Q: The target is a DUF465 domain-containing protein from Alphaproteobacteria: MGFELSPEEIEAFTAELARLREEHRDLDSAIDALERMGAINQIQVQRLKKRKLYLKDRITQIEDALTPDIIA

The starting nanobody, numbered sequentially, is: QVQLVESGGGLVQAGGSLRLSCAASGRTSSIVGMGWFRRAPGKEREFVATILVSYGLTFYTDSVKGRFTISRDHAKNTVSLQMNSLRPEDTAVYYCAFVVLLNPDNPGDQRRYWGQGTRVTVSA

Predicted complex (target, then binder):
């Protein structure tokens, strides 16, 4: 069962998850295109990569909150 | 399956200007980035400028900042490079490149296409 959420919280987390997944996918594509185009500005690219990691961490946290425990 | 054609190259004196253009034809859906590279004689091809379709961000190599401007025509899949204050060191064959996302569910599934190049010669 895991973490209990109200119906309102489930709806909010589900909407946030969809938004975060879309942003993460778009940022991933942009970073890959920058690398293929040789547009390596180390500071700007690193900032984008840090944002991508943040989004992935946030997505994982919400997925865990919405997913019942299945094993340990 | 994407063909790119550059135009606008030529001979210009130092301090002058040129505008390069690149048009894409073929399967042009899902373009994610457009840009310009150049190859001077005896050197490797180097990055000049890039514009991302998402975010609207532009990136330039340091040696051209403030002199070159990349822009795109949203309706025509065309990218342009306005080159001002040209220097003899800018002499090169300039290539456009487009990056296309092949699968929207896999952000890394991208392909880069090259044009044939247009020569820019900047005389002292």
């Amino acid at each position: 069962m895991g973490f209990e959420l109200s119906p309102e919280e489930i709806e909010a987390f589900t909407a946030e998850l969809a938004r975060l997944r879309e942003e993460h996918r778009d940022l991933d594509s942009a970073i890959d295109a920058l690398e293929r185009m040789g547009a390596i500005n180390q500071i700007q690219v690193q900032r984008l990569k840090k944002r991508k990691l943040y989004l992935k961490d946030r997505i994982t946290q919400i997925e865990d909150a919405l997913t019942p425990d299945i094993i340990a | 399956q994407v063909q790119l054609v550059e135009s606008g190259g030529g001979l210009v004196q130092a301090g002058g200007s040129l505008r390069l253009s690149c048009a894409a034809s073929g399967r042009t859906s899902s373009i994610v980035g457009m840009g310009w590279f150049r190859r001077a004689p005896g050197k490797e091809r180097e990055f000049v400028a890039t514009i991302l379709v998402s975010y609207g961000l532009t990136f330039y190599t340091d040696s051209v900042k403030g002199r070159f401007t990349i822009s795109r025509d949203h309706a025509k899949n065309t990218v342009s490079l306005q080159m001002n204050s040209l220097r003899p060191e800018d002499t090169a064959v300039y290539y456009c490149a487009f990056v296309v996302l092949l699968n929207p569910d896999n952000p890394g599934d991208q392909r880069r296409y090259w044009g044939q190049g247009t020569r820019v010669t900047v005389s002292a």

A: All structures and binding effects discussed here are predictions, not measurements.

Q: Step 1 is Arg112Trp in the binder's CDR3. The arginine lies against target Arg36 and hydrogen-bonds to its backbone. What happens?

A: Predicted affinity decreases, so the starting design remains the incumbent. The variant has no reliable pose, but a rigid indole may be unable to reproduce arginine's reach to that backbone.

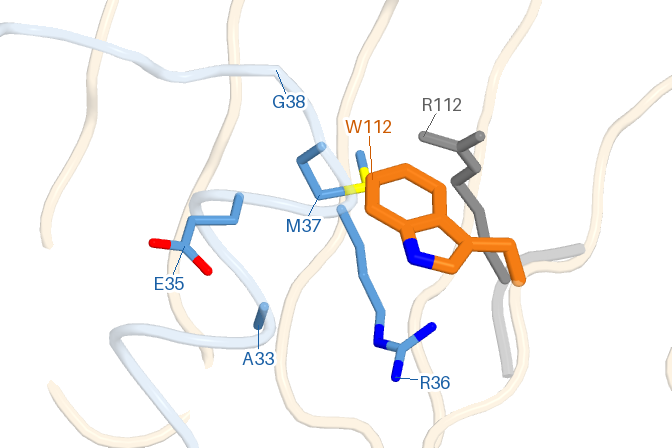
Arg112Trp overlaid on the earlier pose near target Arg36 and Met37, with the old side chain gray, the new one orange and target residues blue. Throughout, dashed lines are the polar contacts of just the one model drawn; the text goes by what most predictions agree on, which may be fewer bonds.

Q: And Arg112Met, replacing the same arginine?

A: Predicted affinity is about unchanged, and the incumbent stays. Methionine touches target Arg36 and Met37 without the hydrogen bond, while binder Ala97 loses Met37 and binder Val99 loses Arg36. Gains and losses plausibly cancel.

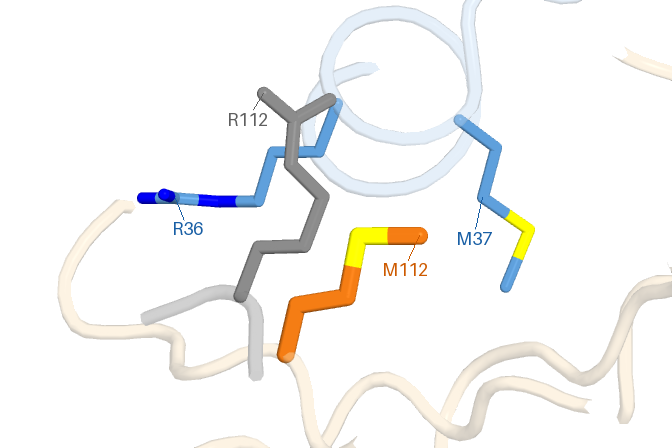
Arg112Met beside target Arg36 and Met37.

Q: Step 3 is Ala97Trp, where the CDR3 alanine rests against target Met37. How does it fare?

A: The calculation disfavors it. No dependable pose emerges, though tryptophan probably needs more room than this site offers.

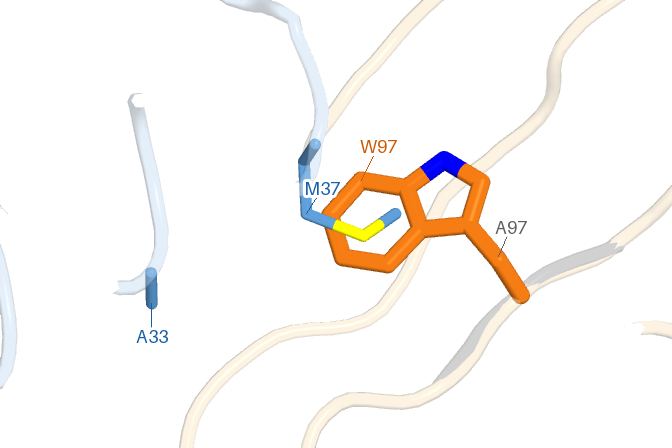
Ala97Trp overlaid on the earlier pose, with target Ala33 and Met37.

Q: What about Thr50Val/Leu52Tyr in CDR2? The threonine contacts target Met37, and the leucine target Ala30 and Leu34.

A: Predicted affinity decreases sharply, and the binding geometry is uncertain. Tyrosine may crowd the target helix, or threonine's hydroxyl may matter; the pair cannot separate these possibilities.

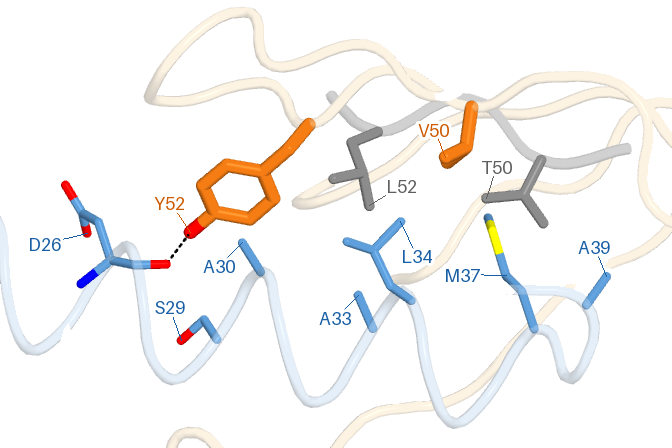
Thr50Val/Leu52Tyr near target Ala30, Leu34 and Met37.

Q: Step 5 is Pro107Leu/Gly108Arg in CDR3. Proline touches target Arg25, Asp28 and Ser29, and glycine's backbone hydrogen-bonds to target Arg36. What follows?

A: The pair is computed to be roughly neutral and is not kept. Arginine retains the backbone bond, contacts target Asp32 and forms a salt bridge with Asp28. Leucine loses target Asp28, but its backbone and binder Gln110 gain hydrogen bonds to target Ser29. These added contacts leave the flat result unexplained, though losing proline's rigidity could offset them.

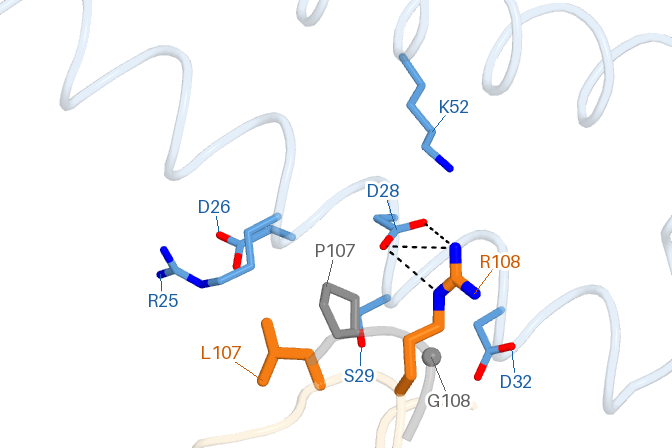
Pro107Leu/Gly108Arg near target Arg25, Asp28, Ser29 and Asp32.

Q: Binder Phe59, in CDR2, sits against target Leu34, Ala39 and Gln44. What does Phe59Arg do?

A: It is strongly disfavored by the calculation. The new contacts cannot be assigned reliably, but a charge probably suits this largely nonpolar patch poorly.

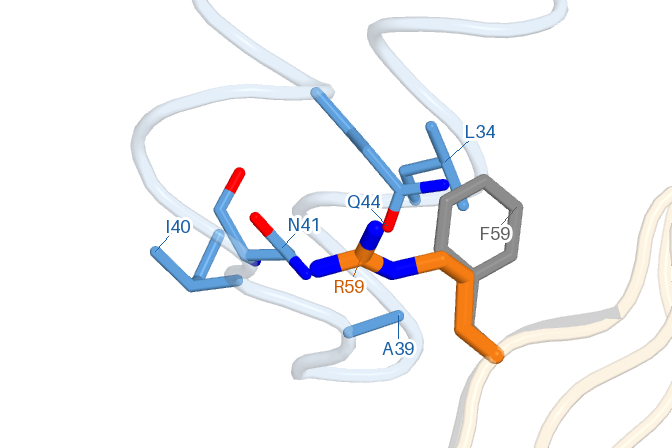
Phe59Arg overlaid on the earlier pose, with target Leu34, Ala39 and Gln44.

Q: Step 7, Phe59Thr/Pro104Ala, replaces that same ring and a CDR3 proline that grazes target Arg25. What is the result?

A: Predicted affinity decreases, with no trustworthy pose. Lost aromatic packing is a plausible cause, as is a looser loop.

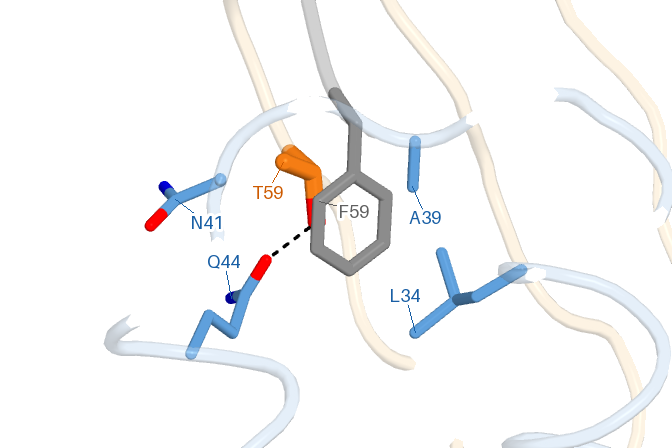
Phe59Thr near target Leu34, Ala39 and Gln44.

Q: What about Gly108His alone, where glycine offers only its backbone bond to target Arg36?

A: Predicted affinity increases, making this the incumbent. Histidine keeps that bond and lies against target Asp28 and Asp32, hydrogen-bonding to both. The backbone of binder Pro107 also gains a bond to target Ser29. A hydrogen-bond donor seems to suit these carboxylates, although arginine brought no net gain when paired with Pro107Leu.

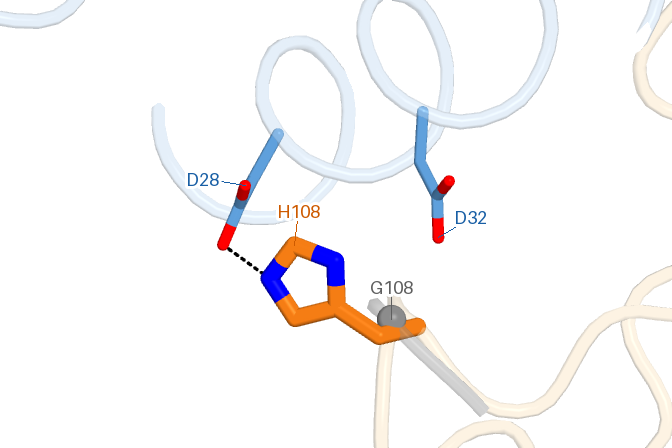
Gly108His with target Asp28 and Asp32.

Q: Step 9 is Leu52Val, at the leucine touching target Ala30 and Leu34. How does it compare?

A: It is computed to be unfavorable. Valine reaches both residues, but binder Tyr55 loses its hydrogen bond to the target Leu27 backbone, and binder His108 its packing against target Asp32. The shorter side chain may shift how the nanobody sits.

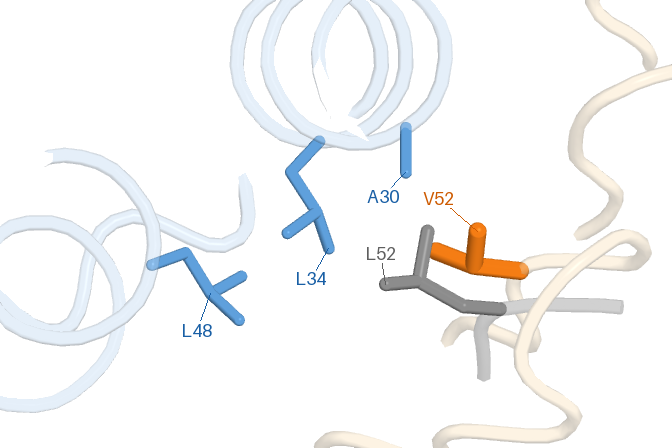
Leu52Val with target Ala30, Leu34 and Leu48.

Q: And Ser54Lys, at a CDR2 serine with no consistent target contact?

A: The calculation favors it, and it joins Gly108His in the incumbent. Lysine forms a salt bridge with target Asp26, probably because its length brings a positive charge to a carboxylate that serine cannot reach.

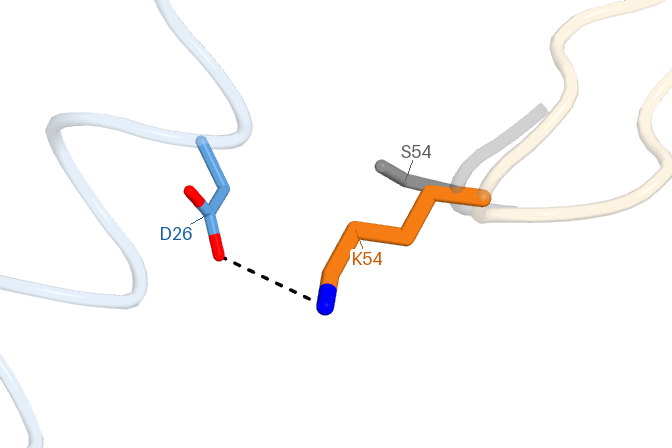
Ser54Lys with target Asp26.

Q: Step 11 is Val32Thr/Gly33Ala in CDR1. The valine touches target Ala33, while the glycine has no regular partner. What happens?

A: Predicted affinity increases, and both replacements are carried forward. Threonine contacts target Ser29 and Ala33, and the new alanine brushes target Ala33 and Met37. Binder Gln110 now packs against target Ser29 and hydrogen-bonds to Asp32, swapping those roles, while binder His108 loses its Asp32 hydrogen bond. A closer fit along the helix is plausible, but neither replacement can be credited alone.

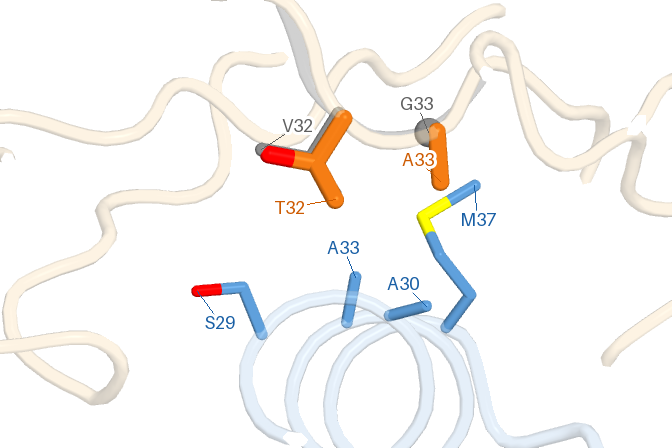
Val32Thr/Gly33Ala with target Ser29, Ala30, Ala33 and Met37.

Q: What of Thr32Met/Phe59Asn? The threonine touches target Ser29 and Ala33, and the ring now covers target Leu34, Ala39, Gln44 and Val45.

A: The pair is disfavored by the calculation. Methionine keeps threonine's partners, but asparagine leaves the ring's patch and hydrogen-bonds to target Asn41. In the binder framework, Phe47 moves from target Gly38 and Ala39 to Ile40, and Tyr60 loses its backbone bond to target Gln42. That disruption probably outweighs hydrogen bonds regained in CDR3.

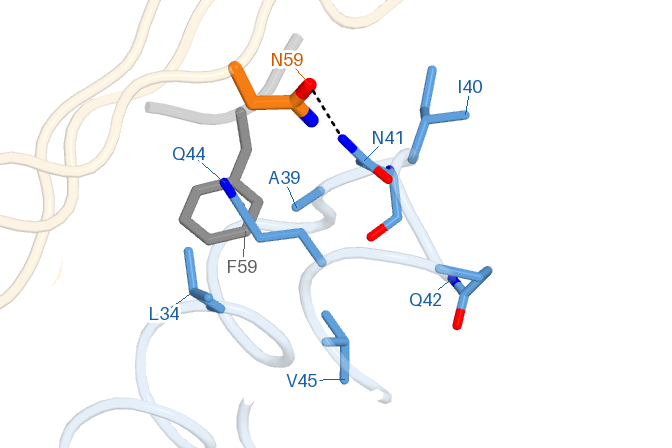
Phe59Asn near target Leu34, Ala39, Asn41 and Gln44.

Q: Step 13 is Met34Phe/His108Glu. The CDR1 methionine grazes target Met37, and the histidine contacts target Asp28 and Asp32, hydrogen-bonding to the former. How does it fare?

A: Predicted affinity decreases greatly. Phenylalanine also only grazes target Met37, and binder Arg112 loses contact with that residue. Glutamate puts a negative charge beside both target aspartates, so repulsion is the likeliest cause, though it is not tested alone.

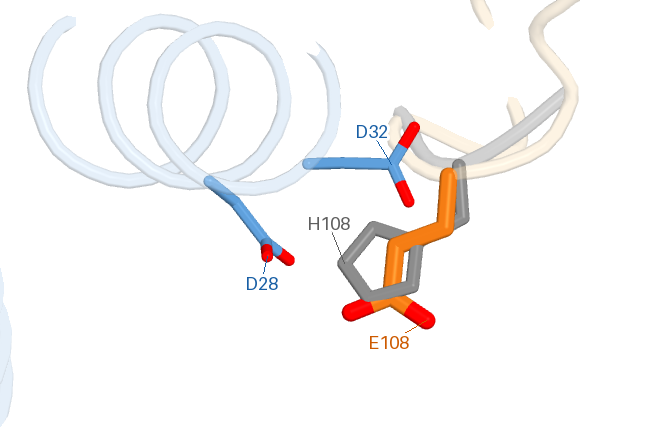
His108Glu with target Asp28 and Asp32.

Q: And Pro107Lys/Gln110Thr? Proline lies against target Arg25, Asp28 and Ser29, while glutamine makes hydrogen bonds with target Ser29, Asp32 and Arg36.

A: This is computed to be strongly unfavorable. Lysine touches only target Ser29, threonine engages only target Arg36, and binder His108 no longer packs against target Asp32. Together the replacements appear to loosen CDR3's hold on the helix.

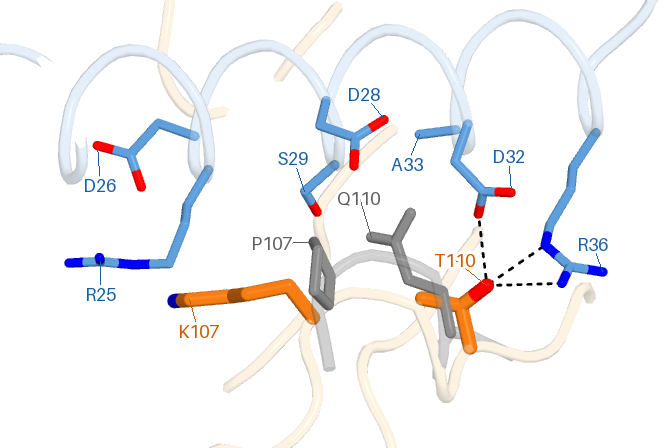
Pro107Lys/Gln110Thr near target Arg25, Ser29, Asp32 and Arg36.

Q: Step 15 is Phe59Thr by itself, at the ring spanning target Leu34, Ala39, Gln44 and Val45. What changes?

A: Predicted affinity decreases. Threonine reaches only target Gln44, and the backbone bond from binder Tyr60 to target Gln42 disappears. The patch seems to need a large nonpolar side chain, consistent with the arginine and asparagine variants.

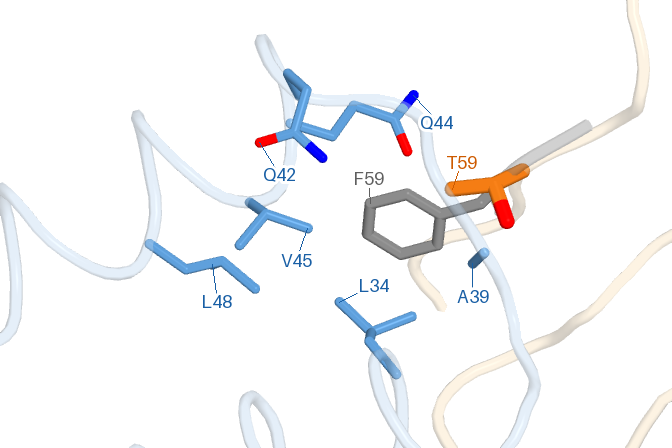
Phe59Thr with target Leu34, Ala39, Gln42, Gln44 and Val45.

Q: What about Gly35Asp/Ala97Leu? The CDR1 glycine lightly touches target Met37, and the alanine rests against it.

A: The calculation strongly disfavors the pair and gives no reliable pose. Charge and extra bulk may both fit poorly around target Met37; crowding would agree with Ala97Trp.

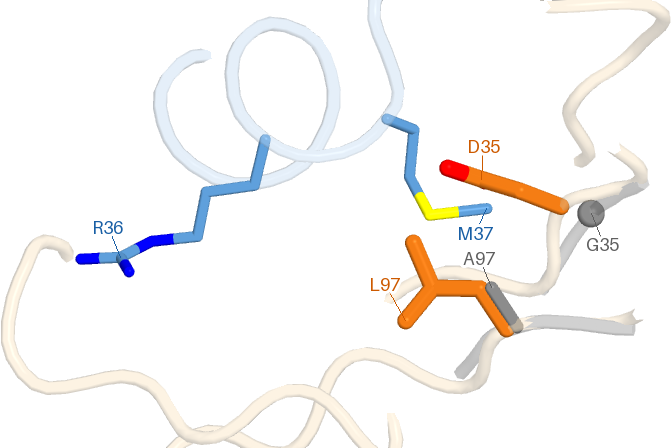
Gly35Asp/Ala97Leu overlaid on the earlier pose, with target Arg36 and Met37.

Q: Step 17 is Tyr55Leu in CDR2. Tyrosine contacts target Leu27 and Ala30 and hydrogen-bonds to the Leu27 backbone. What is the effect?

A: It is computed to be unfavorable. Leucine merely skims target Leu27, Ala30 and Leu48, and binder Thr58 loses its backbone bond to target Gln44. Tyrosine's reach and hydroxyl probably both contribute.

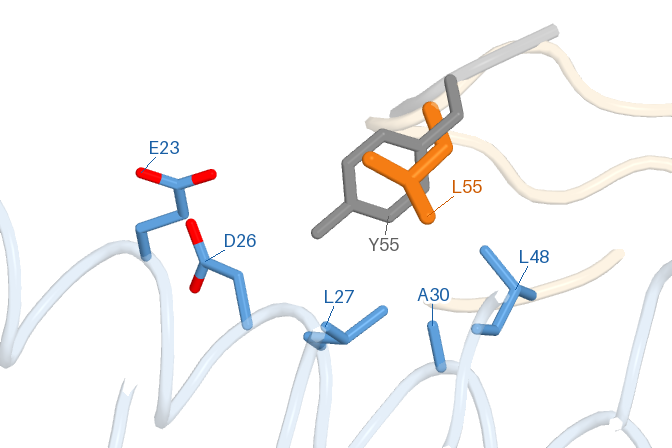
Tyr55Leu near target Leu27, Ala30 and Leu48.

Q: Which design is best overall?

A: The step 11 incumbent, carrying Val32Thr/Gly33Ala/Ser54Lys/Gly108His. Its predicted affinity is far higher than the starting design's, and its interface is modelled with confidence.

Its sequence is: QVQLVESGGGLVQAGGSLRLSCAASGRTSSITAMGWFRRAPGKEREFVATILVKYGLTFYTDSVKGRFTISRDHAKNTVSLQMNSLRPEDTAVYYCAFVVLLNPDNPHDQRRYWGQGTRVTVSA

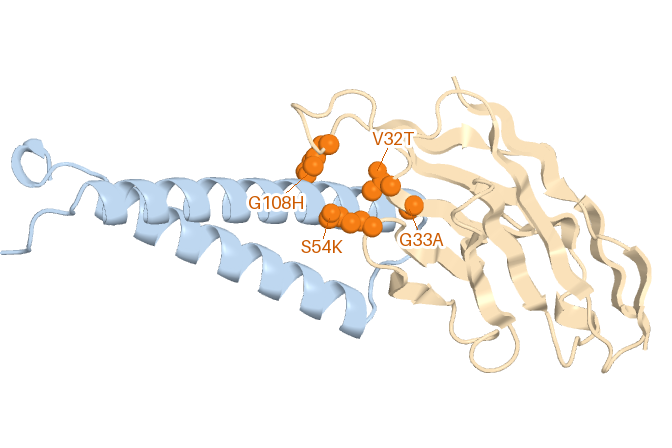
The whole final complex, with the target pale blue, the binder pale orange and side chains that differ from the start as orange spheres.

Q: What does this target want from a binder?

A: Along the target's acidic stretch, the predictions favor positive or hydrogen-bond-donating side chains: binder Lys54 at Asp26, His108 at Asp28 and Gln110 at Asp32. Nearby, binder Pro107 and Thr32 meet target Ser29, and binder Arg112 meets target Arg36, where methionine does about as well.

On the nonpolar surface, they favor binder Tyr55 against target Leu27, binder Leu52 against Ala30 and Leu34, and binder Phe59 across Leu34, Ala39 and Val45. Target Met37 sits among binder Phe37, Thr50, Ala97 and Val99, and appears to need small residues at binder positions 35 and 97.

The predictions argue against crowding that methionine, putting negative charge near the target's aspartates, shortening binder residues 52 or 55, or making position 59 polar or charged. They also disfavor giving up binder Pro107 and Gln110 together.